Q: The target is very short patch repair endonuclease, from the PVC group.

Its sequence: MVDRITPEQRSRIMSRIRGRDTTPEILVRQRIFAAGWRFRVCDKRFLGKPDIVVPKARTIIDVRGCFWHRHGCADSTMPRSNVKFWMEKWSKNVKRDRRNEKSWQDAGWNIITVWGCALDGLKRERTLLRICECLNAWAEETADGTKRIRPHRLTLPRLP

The starting minibinder: PPSPAEFDEFVREEFDQYIRKFTEEFGVTFSDADKARLRAVFRKAMRTGNFDGLQELLAEILNQ

Modelled complex:
Amino acid sequence: MVDRITPEQRSRIMSRIRGRDTTPEILVRQRIFAAGWRFRVCDKRFLGKPDIVVPKARTIIDVRGCFWHRHGCADSTMPRSNVKFWMEKWSKNVKRDRRNEKSWQDAGWNIITVWGCALDGLKRERTLLRICECLNAWAEETADGTKRIRPHRLTLPRLP
Amino acid sequence: PPSPAEFDEFVREEFDQYIRKFTEEFGVTFSDADKARLRAVFRKAMRTGNFDGLQELLAEILNQ
């Protein structure tokens, strides 16, 4: 039993659980750990403290909630009230995301961006498999000393 | 593949972070009894990749 939860807090928490906002990053970390990958979590040595840093593949995996980052899927639809506030907040999030990504790419890191909707239902296995495929290929490049002018960039799922 | 010891350490770290997120984001503090139940189900979820049981238990605890 939770000792200090108010009815209001309970309602907010339950809304998050039902809305698939409960930690999509754990789904990714569980899968790649089971596959034998080791990684750093929320590494503060990187701008934006990315969710997952895989040094062996020189890859950052950034897991994003669709509501908070507005990328065009069904879960990122405009709220019915306080539209100006939400547009400003989403604009700041997009700008911050782009700044973080540039910093990582300039330092030579590959990037996988994973939207929460890519981890829903039937899409989850395909998304996780694709991530593992990229890590395998990019770790081989890193081990071979392959020089690239631009690091790899992958976003899951692709937007229409 | 991870060794049993590596898996145990991974699960412990992930569970601690999961619980800390509830405290930081929602101000929620679980009883020791509820944490023990959550830890057991969380470990099973981390072994199998199926998180449905964890979500069901969390909903049960929060609805009481």
């Amino acid at each position: 039993m939770v000792d200090r939860i108010t009815p209001e807090q309970r309602s907010r928490i339950m809304s998050r659980i039902r809305g698939r906002d409960t930690t999509p990053e754990i789904l990714v970390r569980q899968r790649i750990f089971a596959a034998g990958w080791r990684f750093r979590v929320c590494d503060k040595r990187f701008l934006g403290k990315p969710d997952i840093v895989v040094p062996k593949a020189r890859t950052i995996i950034d897991v994003r909630g669709c509501f908070w980052h507005r990328h065009g899927c069904a879960d990122s639809t405009m709220p019915r009230s306080n539209v100006k506030f939400w547009m400003e907040k989403w604009s700041k999030n997009v700008k911050r995301d782009r700044r973080n990504e540039k910093s990582w790419q300039d330092a030579g890191w590959n990037i996988i961006t994973v939207w929460g909707c890519a981890l829903d239902g039937l899409k989850r296995e395909r998304t996780l498999l694709r991530i593992c495929e990229c890590l395998n290929a990019w770790a081989e490049e890193t081990a071979d000393g392959t020089k690239r002018i631009r690091p790899h960039r992958l976003t899951l799922p692709r937007l229409p | 593949p991870p060794s049993p010891a590596e898996f145990d350490e991974f699960v412990r770290e992930e569970f601690d972070q999961y619980i800390r997120k509830f405290t930081e984001e929602f101000g929620v503090t679980f009883s020791d009894a509820d944490k023990a139940r959550l830890r057991a189900v969380f470990r099973k979820a981390m072994r199998t990749g199926n998180f449905d049981g964890l979500q069901e238990l969390l909903a049960e605890i929060l609805n009481q």

A: Every structure and binding effect described here is computed, not measured.

Q: What happens on changing the binder's serine 31 to lysine, phenylalanine 42 to tyrosine and glycine 49 to alanine?

A: This design is predicted to bind far more weakly than the start, which remains the baseline. In helix 2, Phe42 rests against target Ile26, but Tyr42 only grazes it, perhaps because a hydroxyl suits that nonpolar spot poorly. In the loops, Lys31 leans on target Met1 and Ala49 adds little contact. No single mutation can be blamed.

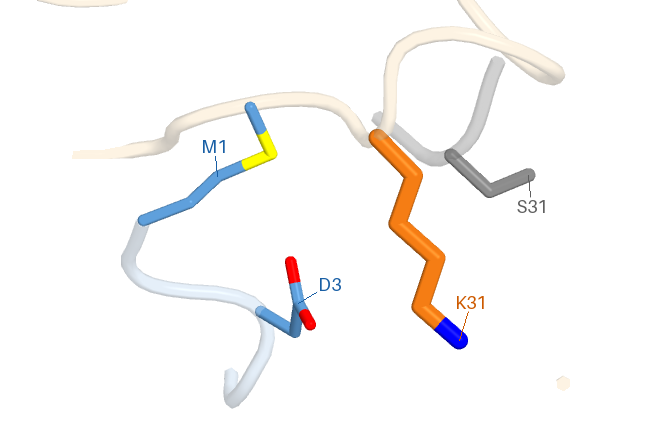
Serine 31 to lysine near target Met1 and Asp3, with the old side chain gray, the new one orange and target residues blue. The close-ups each come from a single predicted structure, whose polar contacts are dashed; the discussion ignores those that don't recur across predictions.

Q: What about glutamate 25 to tryptophan, threonine 29 to leucine and leucine 58 to valine?

A: Predicted binding is much weaker, with no reliable placement on the target. The mutations remove the helix 1 salt bridge from Glu25 to target Arg16 and shorten the helix 3 side chain covering target Ile17. Either could matter, whereas Thr29, in a loop, has little contact to lose.

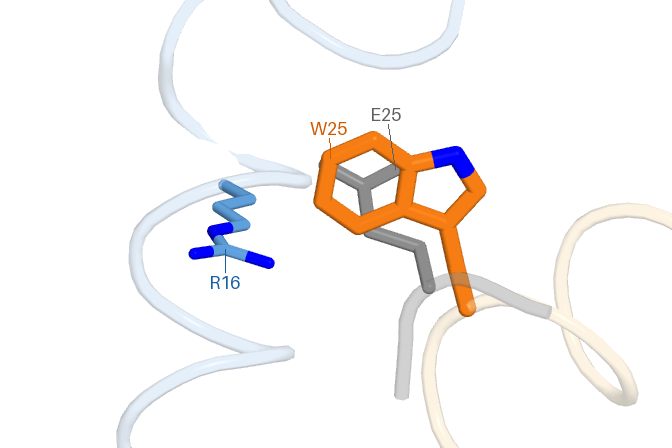
Glutamate 25 to tryptophan, beside target Arg16.

Q: And phenylalanine 10 to tryptophan with phenylalanine 26 to leucine?

A: The design is predicted to bind more weakly. Both sit in helix 1. The bulkier Trp10 keeps contact with target Gln30, Phe33 and Phe39 but loses Arg29. The smaller Leu26 holds target Ile13, giving up packing against Arg16 and a backbone hydrogen bond to Gln9.

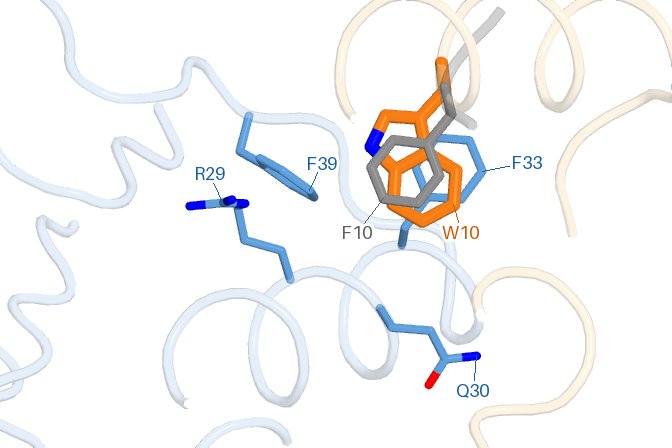
Phenylalanine 10 to tryptophan, among target Arg29, Gln30, Phe33 and Phe39.

Q: How do glutamate 25 to aspartate and valine 28 to alanine fare?

A: Predicted binding is about the same, so the baseline stays. Asp25 is shorter but still negative, and it keeps the salt bridge to target Arg16. In the following loop, Ala28 gives up valine's packing against target Val2 and Ile5, apparently at little cost.

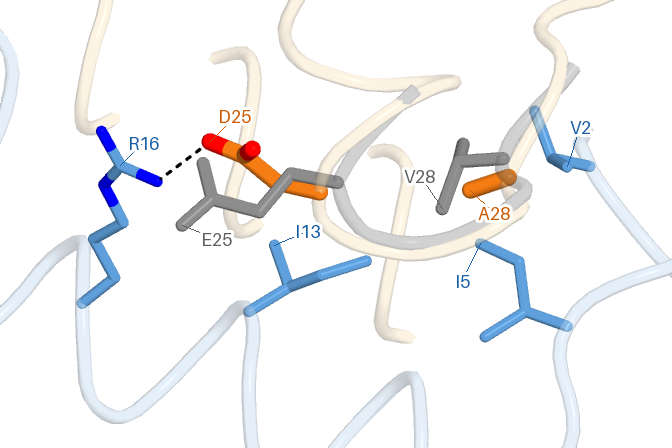
Valine 28 to alanine and glutamate 25 to aspartate, with target Val2, Ile5, Ile13 and Arg16.

Q: What about phenylalanine 7 to tryptophan with phenylalanine 26 to leucine?

A: This design is predicted to bind more tightly and becomes the baseline. In helix 1, Phe7 hardly reaches target Phe33, while tryptophan's larger ring spreads across Gln30, Phe33 and Ala34. Leu26 keeps target Ile13 and, this time, the backbone bond to Gln9. Since Leu26 also appears in a design predicted to bind more weakly, Trp7 is the likelier contributor, though it is never tested alone.

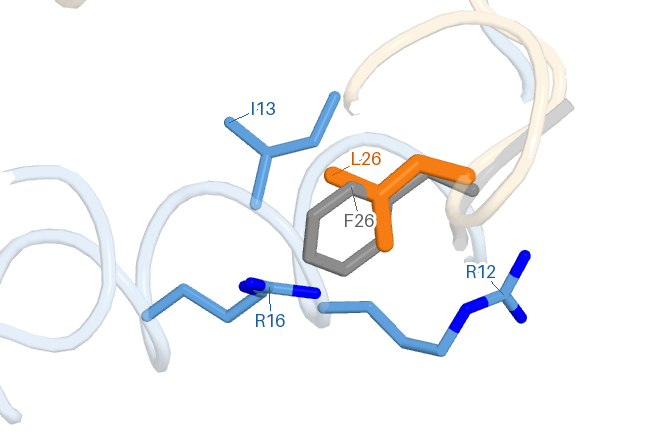
Phenylalanine 26 to leucine, near target Arg12, Ile13 and Arg16.

Q: From there, what do isoleucine 61 to leucine and leucine 62 to glutamate do?

A: They weaken predicted binding. In helix 3, Leu62 lies against target Ile13 and makes a backbone hydrogen bond to Arg10. Glu62 trades these for target Ser11, Met14, Ser15 and a salt bridge with Arg18, while position 61 stays peripheral. The new charge pair may not repay the lost hydrophobic contact.

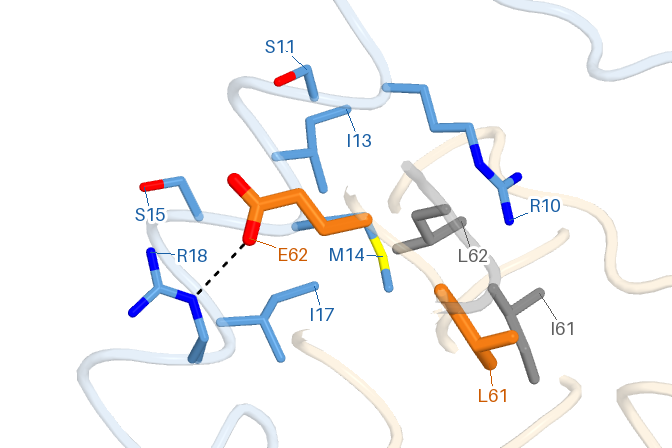
Leucine 62 to glutamate and isoleucine 61 to leucine, near target Arg10, Ile13, Met14 and Arg18.

Q: And proline 2 to serine with glutamate 25 to glutamine?

A: The design is predicted to bind far more weakly, and its position on the target is uncertain. In the baseline, Pro2 in the opening loop sits on target Phe33 and Ala34. Serine lacks that nonpolar ring, and neutral Gln25 cannot form a salt bridge with target Arg16, so both are plausible causes.

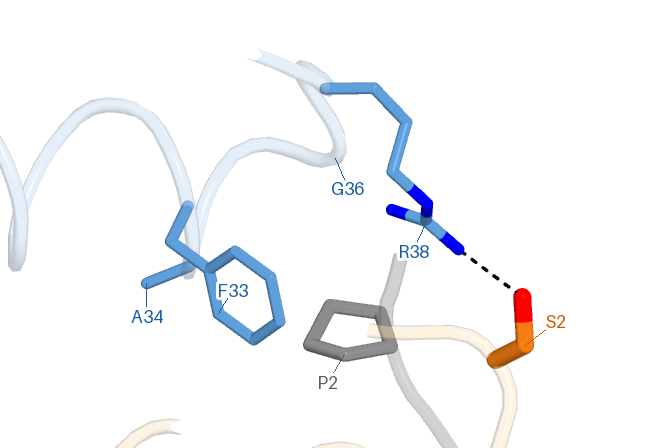
Proline 2 to serine, near target Phe33, Ala34, Gly36 and Arg38.

Q: What comes of serine 31 to valine and asparagine 63 to glutamate?

A: Predicted binding is essentially unchanged, and neither is kept. Val31 meets target Met1 much as serine does in this baseline. At the end of helix 3, Glu63 picks up contact with target Met14, without evident benefit.

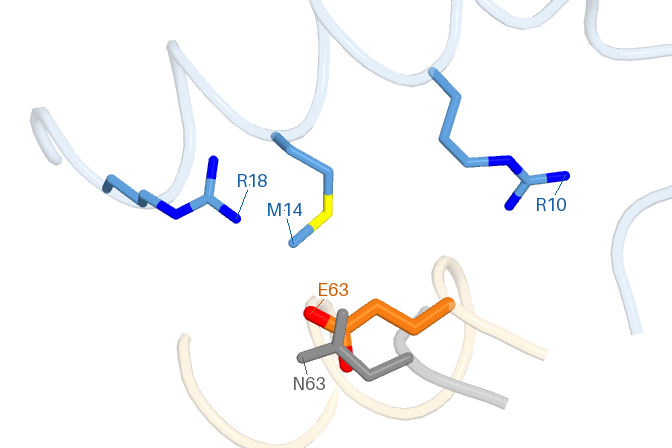
Asparagine 63 to glutamate, near target Arg10, Met14 and Arg18.

Q: How about glutamate 56 to aspartate and leucine 62 to isoleucine?

A: Tighter binding is predicted, and both helix 3 mutations join the baseline. Ile62 preserves the contact with target Ile13 and the backbone bond to Arg10, and now also nestles against Arg10. Position 56 has no lasting target contact either way, suggesting that the gain comes from a differently branched but still hydrophobic side chain at 62.

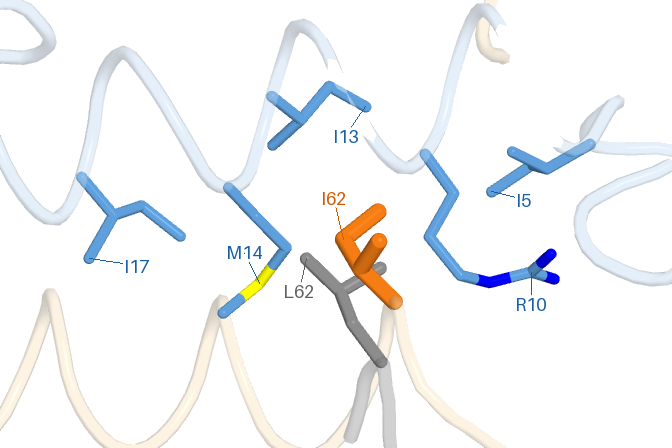
Leucine 62 to isoleucine, among target Arg10, Ile13 and Met14.

Q: What about leucine 58 to aspartate and glutamine 64 to methionine?

A: This design is expected to bind more weakly. Leu58 covers target Ile17, whereas the charged Asp58 scarcely meets it, probably a poor match for that hydrocarbon surface. Met64, at the binder's tail, finds no steady partner, and binder Glu25 loses its salt bridge.

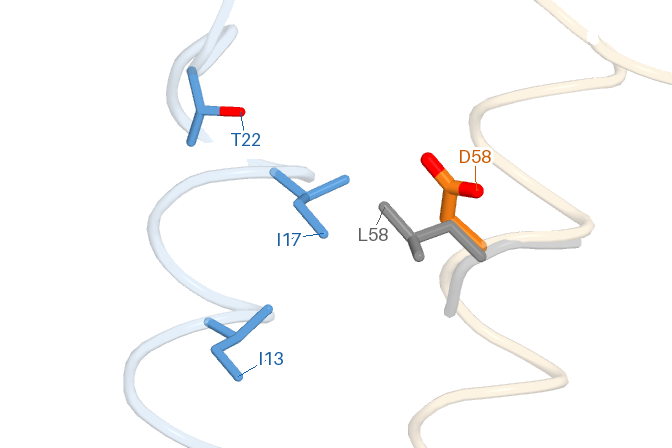
Leucine 58 to aspartate, near target Ile13, Ile17 and Thr22.

Q: And glutamine 17 to phenylalanine, phenylalanine 22 to leucine and isoleucine 61 to glutamine?

A: Predicted binding weakens sharply. Yet in helix 1, Phe17 gains packing against target Glu25, Arg29 and Cys42, and Leu22 against Thr22. Gln61 stays off the interface. Binder Leu26 loses its bond to target Gln9, and Ile62 its packing against target Arg10, but the contacts do not readily explain so large a drop.

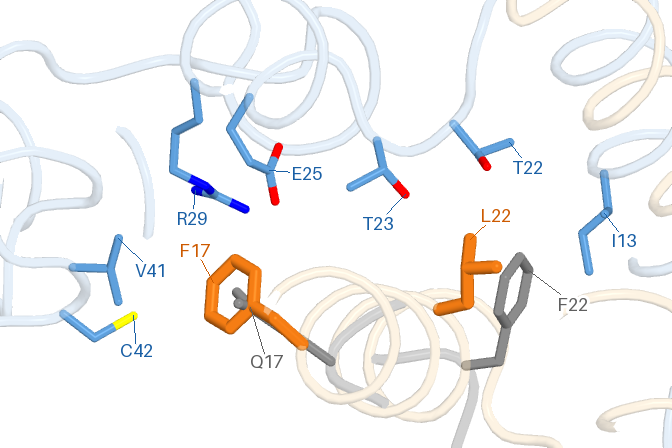
Glutamine 17 to phenylalanine and phenylalanine 22 to leucine, near target Thr22, Glu25, Arg29 and Cys42.

Q: What do glutamate 25 to alanine and phenylalanine 30 to leucine do?

A: With these, the binder is predicted to bind more weakly. Ala25 has neither the charge nor the reach to pair with target Arg16. Loop position 30 has no steady target contact before or after, so the lost salt bridge is the more visible suspect, although Phe30 could support the binder's own fold.

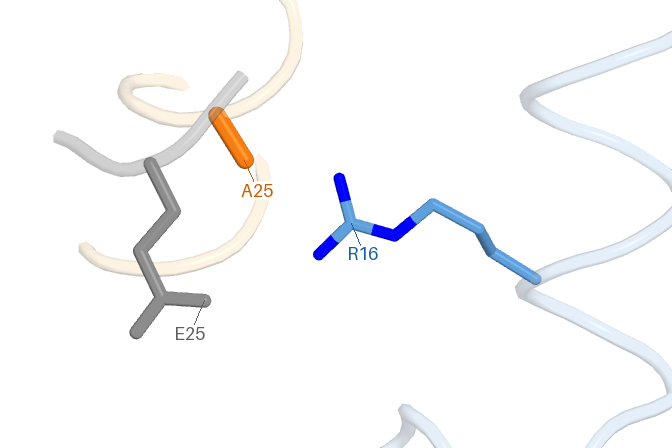
Glutamate 25 to alanine, beside target Arg16.

Q: How about glutamate 6 to aspartate and leucine 54 to methionine?

A: The prediction is for weaker binding. Asp6, in helix 1, keeps the salt bridge to target Arg38, and Met54, in helix 3, loses only a glancing contact with target Thr23. Other contacts both appear and disappear, leaving no clear cause.

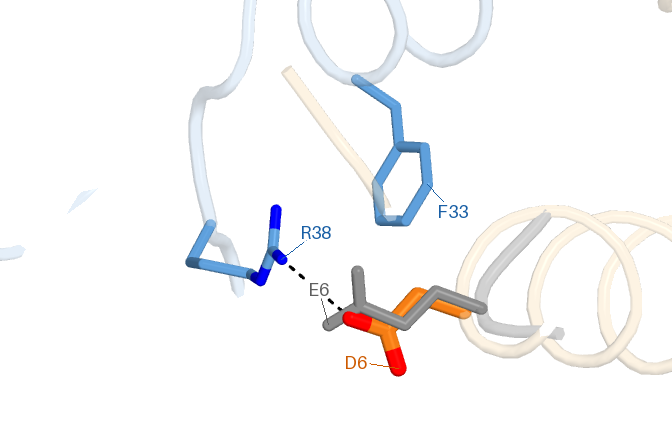
Glutamate 6 to aspartate, near target Phe33 and Arg38.

Q: And proline 2 to arginine, tyrosine 18 to valine and phenylalanine 30 to aspartate?

A: This design is predicted to bind much more weakly, with no dependable bound arrangement. A long, charged side chain replaces the proline on target Phe33 and Ala34, and helix 1 loses the ring that lies against target Ile26. Asp30 might also unsettle its loop, but the effects cannot be separated.

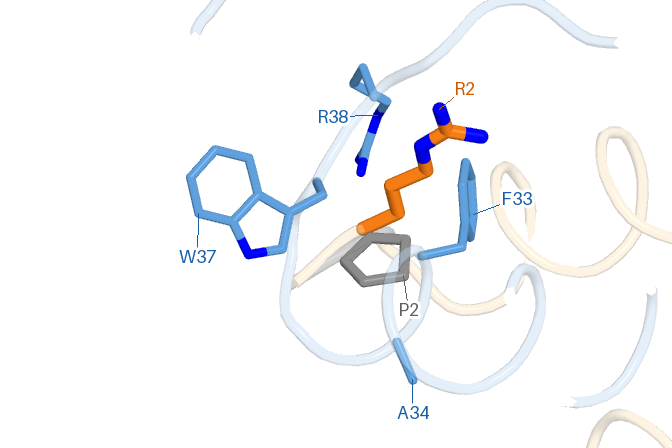
Proline 2 to arginine, laid onto the baseline's pose near target Phe33, Ala34, Trp37 and Arg38.

Q: What about glutamate 14 to aspartate, phenylalanine 30 to tryptophan and phenylalanine 42 to methionine?

A: Far weaker binding is predicted, and the modelled complex is too uncertain to read. In the baseline, Glu14 in helix 1 forms a salt bridge with target Arg29, which aspartate may be too short to maintain. Flexible Met42 may cover target Ile26 less well than a ring, and Trp30 adds bulk to the loop.

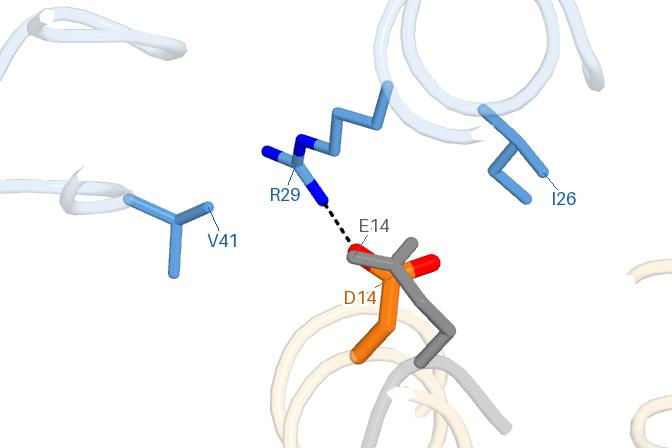
Glutamate 14 to aspartate, near target Ile26, Arg29 and Val41.

Q: How do phenylalanine 10 to leucine, glutamate 14 to methionine and leucine 26 to glutamate fare?

A: The design is predicted to bind far more weakly, and no trustworthy pose emerges. It removes the aromatic ring against target Phe33 and Phe39, takes away the charge paired with Arg29, and puts an acid where leucine meets target Ile13. Each is a plausible mismatch.

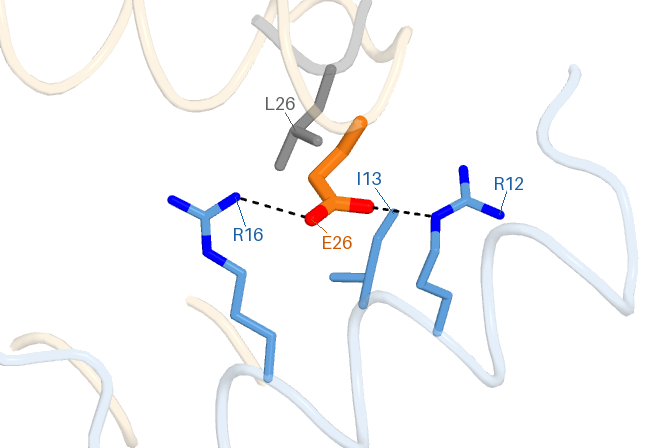
Leucine 26 to glutamate, near target Arg12, Ile13 and Arg16.

Q: And lysine 21 to glutamate with alanine 59 to phenylalanine?

A: Computed binding is weaker. Lys21, in helix 1, forms a salt bridge with target Glu25, while Glu21 brings like charges together, which probably repel. In helix 3, Phe59 meets target Met14 as alanine already does, and elsewhere binder Phe42 slips off target Ile26.

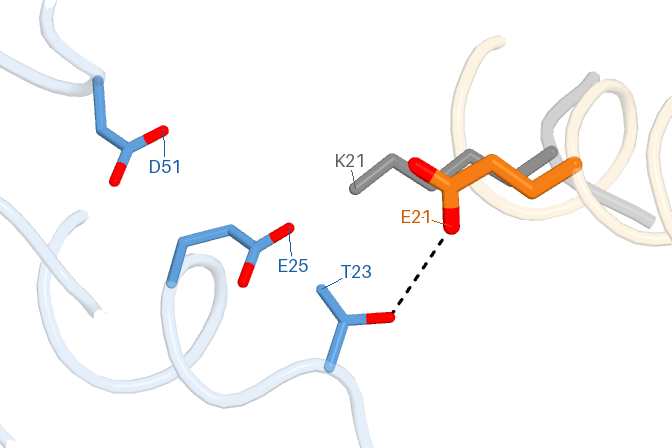
Lysine 21 to glutamate, near target Thr23, Glu25 and Asp51.

Q: What about glutamine 17 to arginine, glutamine 55 to leucine and glutamine 64 to glutamate?

A: This design is predicted to bind more tightly and becomes the baseline. In helix 3, Leu55 exchanges a hydrogen bond to target Thr23 for packing against Ile17 and Arg20. Binder Arg17 reaches target Val41, though close to the like-charged Arg29, and Glu64 has no steady contact. Binder Tyr18 gains a hydrogen bond to target Thr22, while binder Glu25 loses its salt bridge. The added packing may outweigh those costs, but no mutation earns the credit alone.

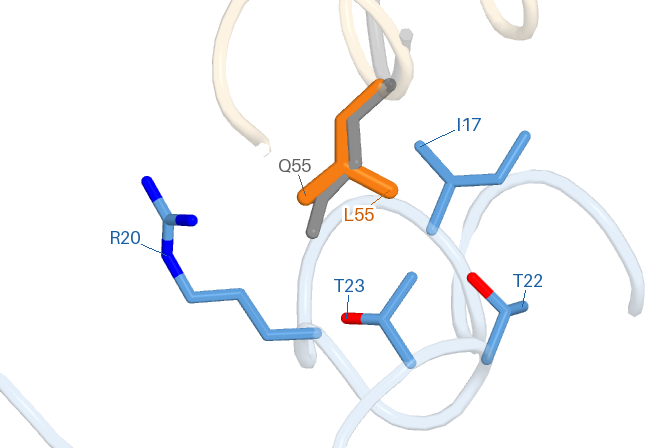
Glutamine 55 to leucine, near target Ile17, Arg20, Thr22 and Thr23.

Q: Which design is best overall?

A: That last one, which is predicted to bind far more tightly than the start and has a confidently modelled interface. It carries Trp7, Arg17, Leu26, Leu55, Asp56, Ile62 and Glu64.

Its sequence: PPSPAEWDEFVREEFDRYIRKFTEELGVTFSDADKARLRAVFRKAMRTGNFDGLLDLLAEIINE

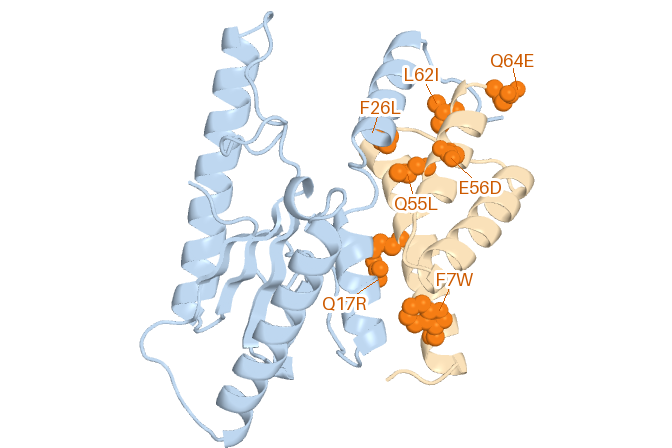
The whole final complex, with the target pale blue, the binder pale orange and side chains that differ from the start as orange spheres.

Q: So what does this target want from a binder?

A: The predictions favor nonpolar cover along the target's helices. Around target Phe33, that means the binder's Pro2 and aromatic Trp7 and Phe10. Target Ile26 takes the large side chains of Tyr18, Phe42, Met46 and Phe51. The stretch of target Ile13, Met14 and Ile17 suits the aliphatic Leu26, Leu55, Leu58, Ala59 and Ile62.

They also favor complementary charges: binder Glu6, Glu14 and Asp52 facing target Arg38, Arg29 and Arg20 respectively, and binder Lys21 facing target Glu25. An acid at binder position 25 looks preferable, although the best design lacks its salt bridge.

Because the mutations come in groups, the warnings are inferences: avoid acids at binder positions 21, 26, 58 and 62, and be wary of replacing Pro2, Glu14 or the rings at 10, 18 and 42.